# Reshaping a nanobody against a Streptomyces HEPN domain

The target is a SAV-6107-like HEPN domain-containing protein from Streptomyces, possibly just one domain of the full protein.

Target sequence: MAIDRLTEAHRCGRLYAALAALERLGEGAHHSLGRPGTRRQVSTEPRKHLTVHLWQAGRYLAAAARRGEGPAAAVVFRQLPDLLPLRRELPGEIRDPAERARFQEGVQEQEAAIGKALAEL

The binder is a 120-residue nanobody, numbered sequentially rather than by an antibody convention.

Starting sequence: QVQLVESGGGLVQAGGSLRLSCAASGSFSGIIKMGWYRQAPGKQREVVATSTGGVFIYYADSVKGRFTISRDNDKNTVDLQMNNLKPEDTADYYCRAYIRDLSGTYYKYWGQGTQVTVSS

Folding the sequences together gives this model.
Amino acid sequence: MAIDRLTEAHRCGRLYAALAALERLGEGAHHSLGRPGTRRQVSTEPRKHLTVHLWQAGRYLAAAARRGEGPAAAVVFRQLPDLLPLRRELPGEIRDPAERARFQEGVQEQEAAIGKALAEL
Amino acid sequence: QVQLVESGGGLVQAGGSLRLSCAASGSFSGIIKMGWYRQAPGKQREVVATSTGGVFIYYADSVKGRFTISRDNDKNTVDLQMNNLKPEDTADYYCRAYIRDLSGTYYKYWGQGTQVTVSS
Repeated sequence: MAIDRLTEAHRCGRLYAALAALERLGEGAHHSLGRPGTRRQVSTEPRKHLTVHLWQAGRYLAAAARRGEGPAAAVVFRQLPDLLPLRRELPGEIRDPAERARFQEGVQEQEAAIGKALAEL
Repeated sequence: QVQLVESGGGLVQAGGSLRLSCAASGSFSGIIKMGWYRQAPGKQREVVATSTGGVFIYYADSVKGRFTISRDNDKNTVDLQMNNLKPEDTADYYCRAYIRDLSGTYYKYWGQGTQVTVSS
């Protein structure tokens, strides 16, 4: 049970980083997900604070294309299937300090993966 | 047509610094990515640092903490500040840009390269 929760927290962190990157490409200065306050909310209550952004991913891709960022957004977007929730919904709460640490590790790993993938574009 | 022109290469002693610059000129609607790549003799070309979408910066592990990429959007330039240079940094350095032209088509451009030689 603890192992499953740590895996889910890490995966949420990766999903958050990918969606934040995609939103930034689509919305530019109007992005919200990457802000420290929102990151903190997602790291504790991902279902409440991240689910809407998952639903909006296609819209962010389309918005990025209209801004001339289509190729970069496509790189980020095609990573999303591997990051989708393992269950029907995102976790309602990430409570444990170990789970929150795993979330932050997931964020860092996904940001690095995105950076490397974009460098190859 | 778009052209990329690099400058700033040369010979420097280990521990020294160099600043490379690349300017994009011509007709285009936007620059998606600008970055620096290098090719040492007998090796494949590798990424050094890139700036994508105005927000995403990437550095190869071998240069993190020593090299800094920066862009000047008014001049359409990308610079690479290289500090604490090592002999293993010796290579031809190439500017690359991924650019959307006026018709909306995306093209990849390479500069001609500038040589960096770091002597021990």

The site joins three parts of the target: helical residues A21, R24 and L25, the turn from R67 to A72, and the helix running through I114 to the chain's end at L121. All structures and binding effects here are computed, not measured, and may be mistaken.

At the start, the binder's CDR2 lies across the helices, with F56 and Y58 against them. K33 in CDR1, Y37 in the framework and R96 in CDR3 hydrogen-bond to the backbone near the target's end, while Y98 and Y106 in CDR3 meet its P71.

## The E69 turn and the neighbouring helices

The first mutant combines I32L in CDR1 with G53S in CDR2, and its predicted recognition of the target is greatly improved over the starting design. I32 only grazes the target's G68 and E69, whereas leucine, branching farther from the backbone, rests against E69 and P71. Serine adds a hydroxyl that glycine lacks and hydrogen-bonds to E69. Either swap could explain the gain, and both are carried forward.

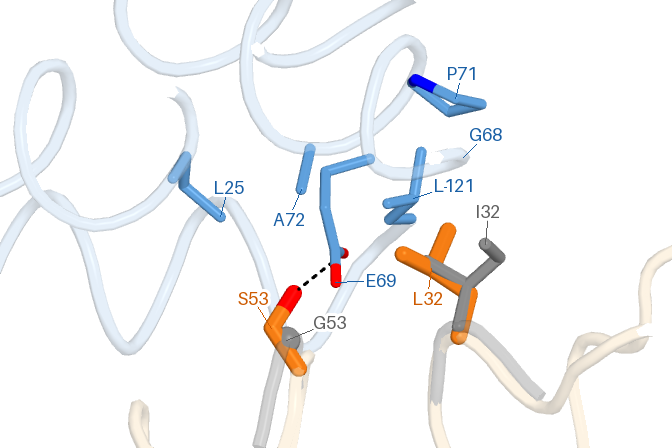
I32L and G53S near the target's G68, E69 and P71, with old side chains gray, new ones orange and target residues blue. Here and below, any dashes link polar atoms that lie close in one sampled model; only those that persist from model to model count as bonds in the text.

Next come T52W and Y58W in CDR2, with Y98V in CDR3. Against the best design so far, this mutant is predicted to bind far more weakly. W52 extends beyond the target's L118 to A72, L121 and a hydrogen bond with E69, and W58 keeps tyrosine's partners. However, the short V98 hardly reaches L121, and the binder's L32 slips off E69. New contacts do not guarantee a better interface.

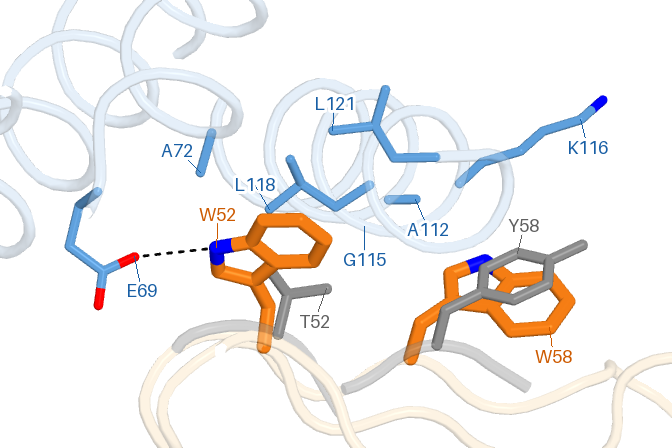
Y58W and T52W with the target's E69, A72, G115, K116, L118 and L121.

Pairing F56M in CDR2 with Y98L hurts predicted binding badly. Methionine still meets the target's A21, L25 and L118, and leucine still meets L121, so the contacts alone do not explain the loss. Both swaps replace a flat, rigid ring with an aliphatic chain, which may fill the space less well.

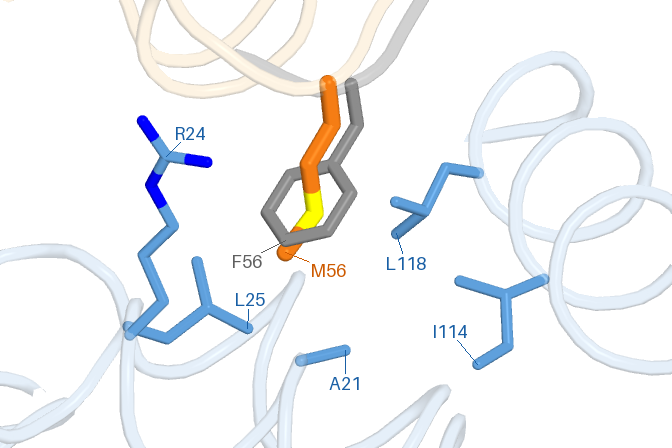
F56M beside the target's A21, L25 and L118.

Bearing Y58N and Y98N, the binder is expected to hold the target far less strongly, and no reliable complex emerges. Y58 had covered the target's G115, K116 and A119, and Y98 had covered L121. Small, polar asparagines are probably poor substitutes on these largely nonpolar surfaces.

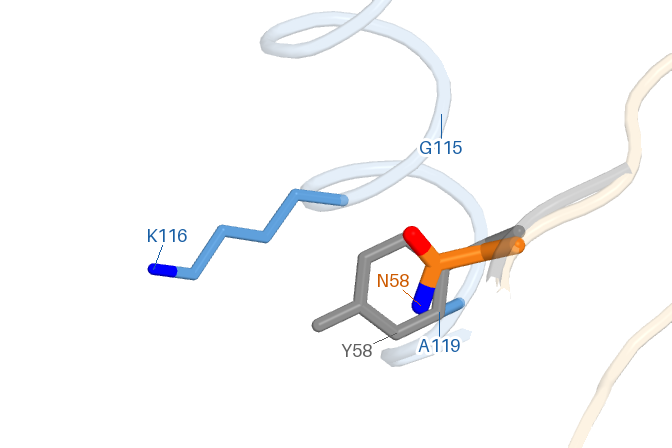
Y58N with the target's G115, K116 and A119.

## CDR1 and the tip of CDR2

With G30H in CDR1 and G54A and V55G in CDR2, the modelled interaction is strengthened. G30 has no lasting contact, but histidine lies against the target's G68 and hydrogen-bonds to its backbone and to E69. G55 gives up most of valine's contact with R24, while the backbone of A54 gains a hydrogen bond to that arginine. The binder's F56 also reaches I114, though Y37 loses its bond to A119. The credit cannot be divided, and all three swaps join the best design so far.

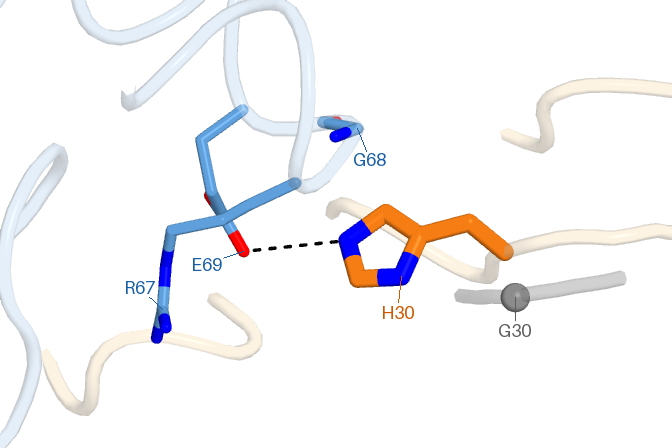
G30H next to the target's R67, G68 and E69.

If the binder acquires L32S and G55Y, the complex is predicted to be much less stable. Serine hydrogen-bonds to the target's E69 but abandons leucine's nonpolar contact with P71. Tyrosine reaches R24 and G28, yet the neighbouring A54 loses its bond to R24. Lost packing at 32, or a ring disturbing the CDR2 tip, could be responsible.

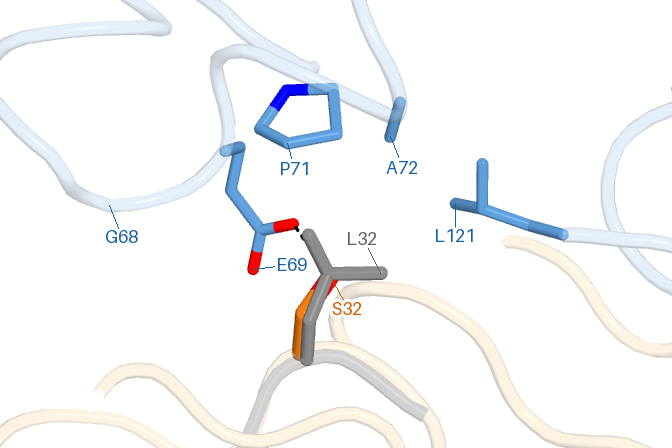
L32S among the target's G68, E69, P71 and A72.

In the K33R and F56D mutant, predicted recognition is far poorer than in the best design so far, with no dependable binding arrangement. K33 had bonded to the backbone of the target's L118, A119 and L121, and arginine's broader tip may fit differently. Aspartate puts a charge where phenylalanine had lain among A21, L25, I114 and L118, which is probably costly.

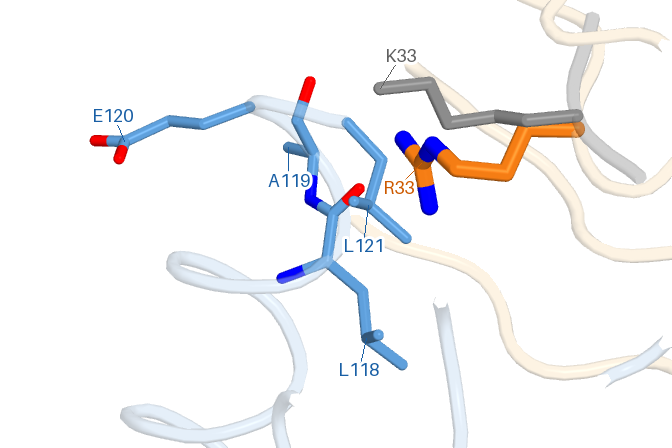
K33R by the target's L118, A119, E120 and L121.

## The aromatic residues and their surroundings

F56S comes next, together with Y98F and Y106Q in CDR3. This mutant is predicted to bind much more weakly, and its placement is uncertain. Serine is too small to cover the F56 patch, F98 lacks tyrosine's hydroxyl, and glutamine removes a ring that lay on the target's P71 and bonded to the G68 backbone. Even the conservative Y98F cannot be judged in such company.

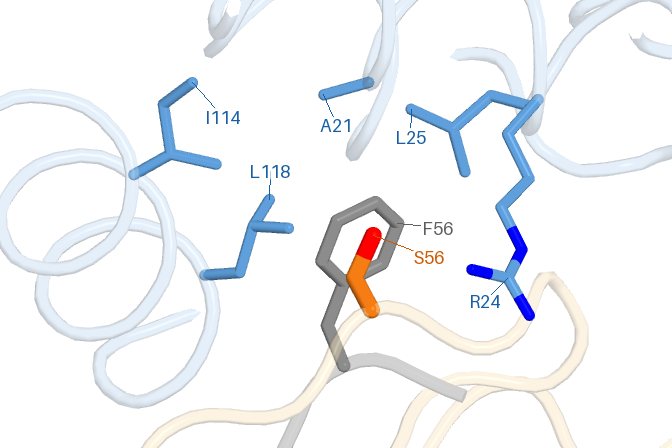
F56S facing the target's A21, R24, L25, I114 and L118.

The double swap T52Y and Y58G sharply reduces predicted binding. Threonine only brushes the target's L118, while tyrosine settles against L118 and A119. Glycine, however, leaves G115 and K116 without the Y58 ring, and the binder's T50 loses A119. Extra bulk at 52 evidently does not make up for the missing ring, and may itself crowd the interface.

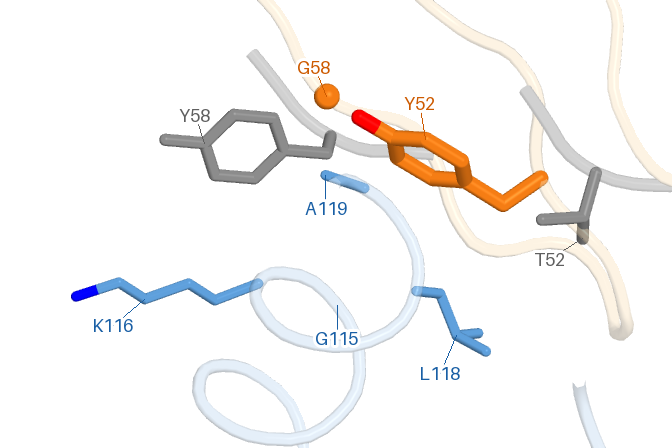
T52Y and Y58G along the target's G115, K116, L118 and A119.

Carrying K33I, Y58H and Y106H, the binder is modelled as binding less strongly. Isoleucine touches the target's L121 but cannot make lysine's hydrogen bonds. H58 keeps tyrosine's partners, and H106 stays on P71 but loses the bond to G68. The smaller, more polar rings may preserve the arrangement while covering the surface less well.

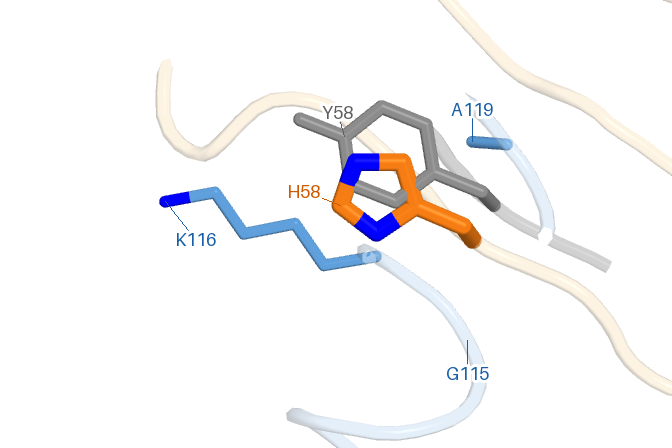
Y58H against the target's G115, K116 and A119.

With L32V, G55S and the CDR3 swap K108H, the predicted interaction is roughly preserved. Valine withdraws from the target's E69 and P71, leaving only glancing contacts. S55, like glycine, scarcely meets R24, and H108, like lysine, sits at the fringe near L121. The swaps may each matter little, or their effects may cancel. None is kept.

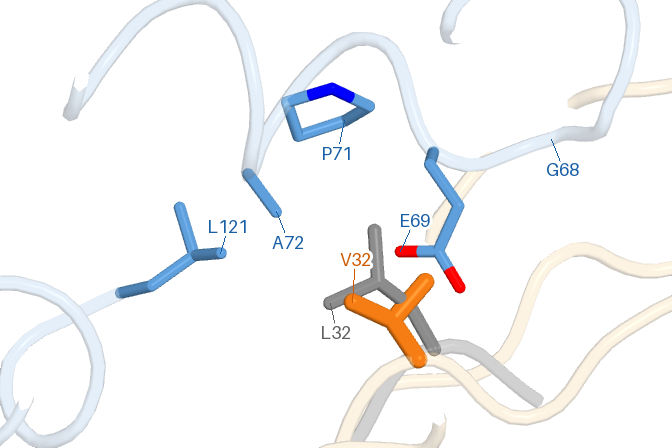
L32V near the target's G68, E69, P71, A72 and L121.

Given Y106R and K108R, the complex is expected to be less stable. R106 still lies on the target's P71 but lacks tyrosine's bond to the G68 backbone, and R108 remains peripheral. The binder's H30, L32 and K33 also each lose an interaction, suggesting that a change in CDR3 can unsettle CDR1.

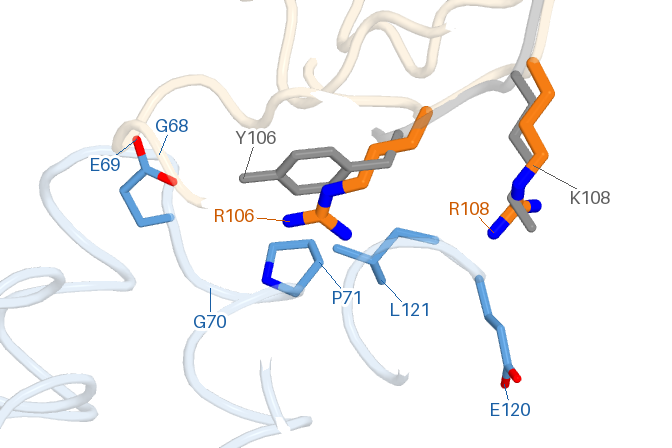
Y106R and K108R with the target's G68, P71, E120 and L121.

In the F56W and Y58W mutant, predicted recognition about equals that of the best design so far. W56 covers the same target residues as phenylalanine, and W58 keeps K116 and A119 while losing G115. Larger aromatic rings seem to fit without adding anything, so F56 and Y58 stay. This also suggests that T52W or Y98V caused the earlier loss involving Y58W.

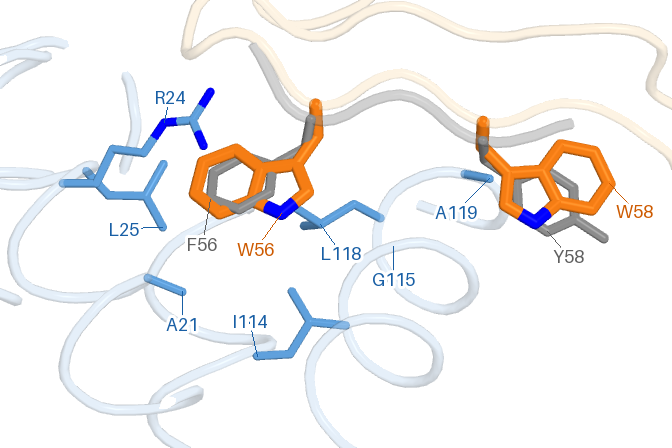
F56W and Y58W with the target's A21, R24, L25, G115, L118 and A119.

At the same positions, F56L and Y58E give far weaker predicted binding and no trustworthy pose. Leucine is hydrophobic but lacks a broad flat face. Glutamate might seem to suit the target's K116, but the Y58 ring also covers G115 and A119, which offer a charge nothing. The contrast with the tryptophans suggests that at least one of these positions needs a ring.

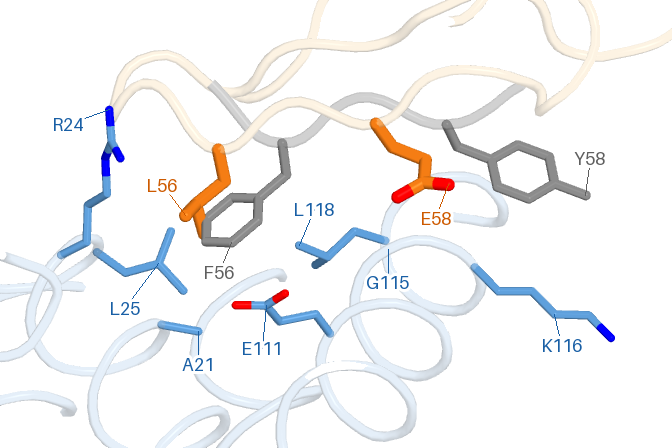
F56L and Y58E near the target's A21, L25, G115, K116 and L118.

## The loop edges, from R24 to L121

Combining A54V, G55S and Y98E greatly hurts predicted binding. V54 leans against the target's R24 in place of the backbone hydrogen bond, and S55 remains marginal. E98 loses tyrosine's contact with P71 and most of that with L121. Since G55S appeared in a neutral mutant, the branched valine or the charge beside nonpolar residues is the likelier cause.

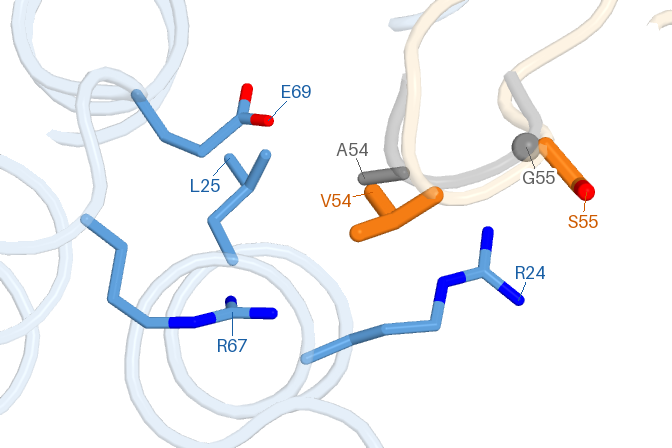
A54V and G55S near the target's R24, L25, R67 and E69.

Bearing L32V, K33A and K108H, the binder has essentially unchanged predicted strength. V32 again makes only light contact, and alanine loses all of lysine's hydrogen bonds to the target's end. Meanwhile H108 settles against L121, and the binder's R96 bonds to that residue's backbone. These gains may compensate, but K33 is apparently less essential than its bonds suggest. The best design so far stays.

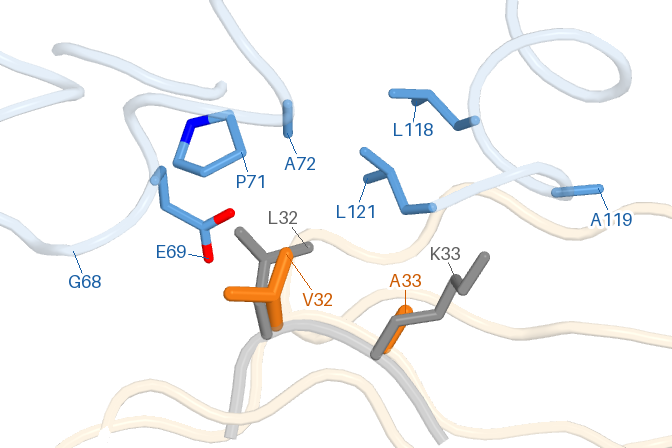
L32V and K33A with the target's E69, P71, L118, A119 and L121.

With R100E and K108H, both in CDR3, the computed interaction is strengthened. The contacts do not explain why: position 100 only skims the target's G68 before and after, and position 108 stays at the edge near L121. The pair makes CDR3 less positive, which might suit the target's R67 or alter the loop's shape. Both swaps are carried forward.

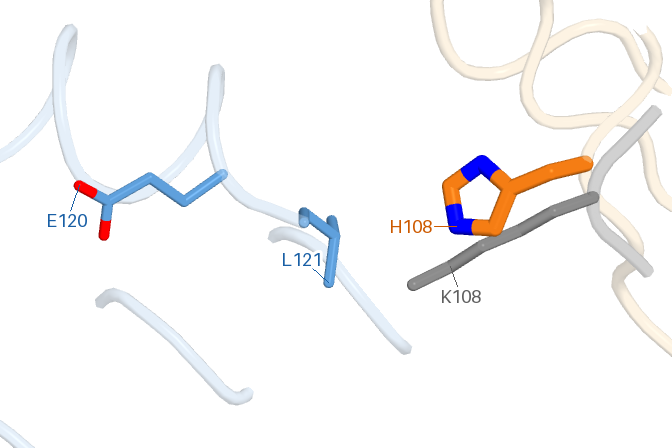
K108H beside the target's E120 and L121.

Should the binder then acquire L32V and A54G, the predicted complex is less stable. Valine relinquishes leucine's close fit against the target's E69, P71 and A72. G54 keeps the backbone bond to R24 but may make the loop more flexible. L32V also appeared in two neutral mutants, so either A54G matters here or other swaps masked valine's cost before.

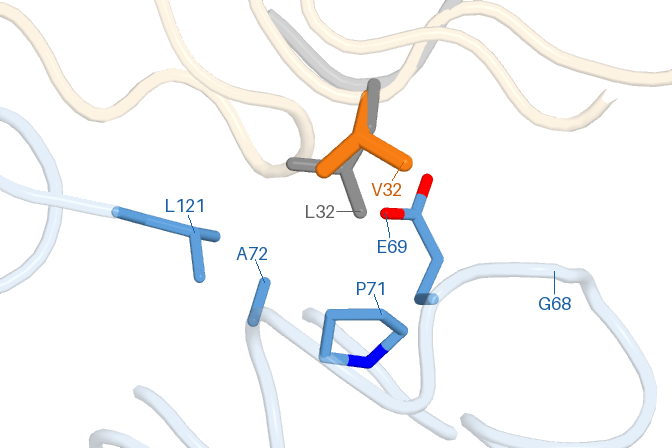
L32V with the target's G68, E69, P71, A72 and L121.

## The resulting interface

The best design overall carries G30H, I32L, G53S, G54A, V55G, R100E and K108H. It is predicted to bind far better than the starting nanobody, with a confidently modelled interface.

Final sequence: QVQLVESGGGLVQAGGSLRLSCAASGSFSHILKMGWYRQAPGKQREVVATSTSAGFIYYADSVKGRFTISRDNDKNTVDLQMNNLKPEDTADYYCRAYIEDLSGTYYHYWGQGTQVTVSS

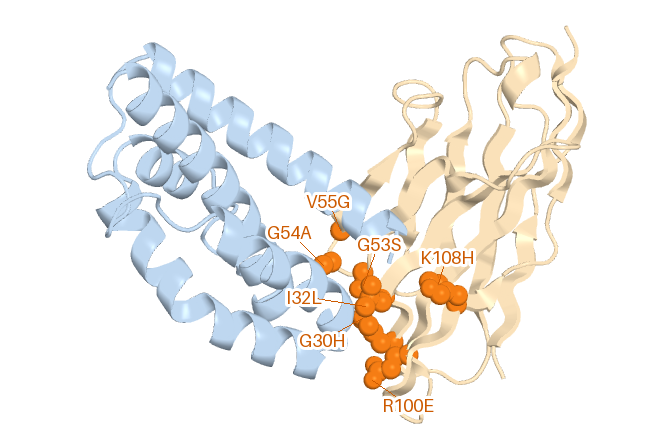
The whole final complex, with the target pale blue, the binder pale orange and side chains that differ from the start as orange spheres.

Because the swaps came in groups, lessons about single positions are inferences. The predictions favor an aromatic core on the binder: phenylalanine at 56 over the target's A21, R24, L25, I114 and L118, and tyrosine at 58 over G115, K116 and A119, with tryptophans tolerated as a pair. They also favor tyrosines at 98 and 106 around the target's P71, as every mutant replacing either fares worse.

At the target's G68 and E69, the predictions favor hydrogen-bonding side chains, H30 and S53, beside a nonpolar L32. Near R24 they favor a compact CDR2 tip, with A54 and G55. The binder's K33 bonds to the target's chain end but appears replaceable in at least one setting, and the less positive pair E100 and H108 is preferred at the rim.

The swaps to avoid, on these predictions, are those that put small, aliphatic or charged side chains in place of the aromatic core, or bulky rings at 52 and 55.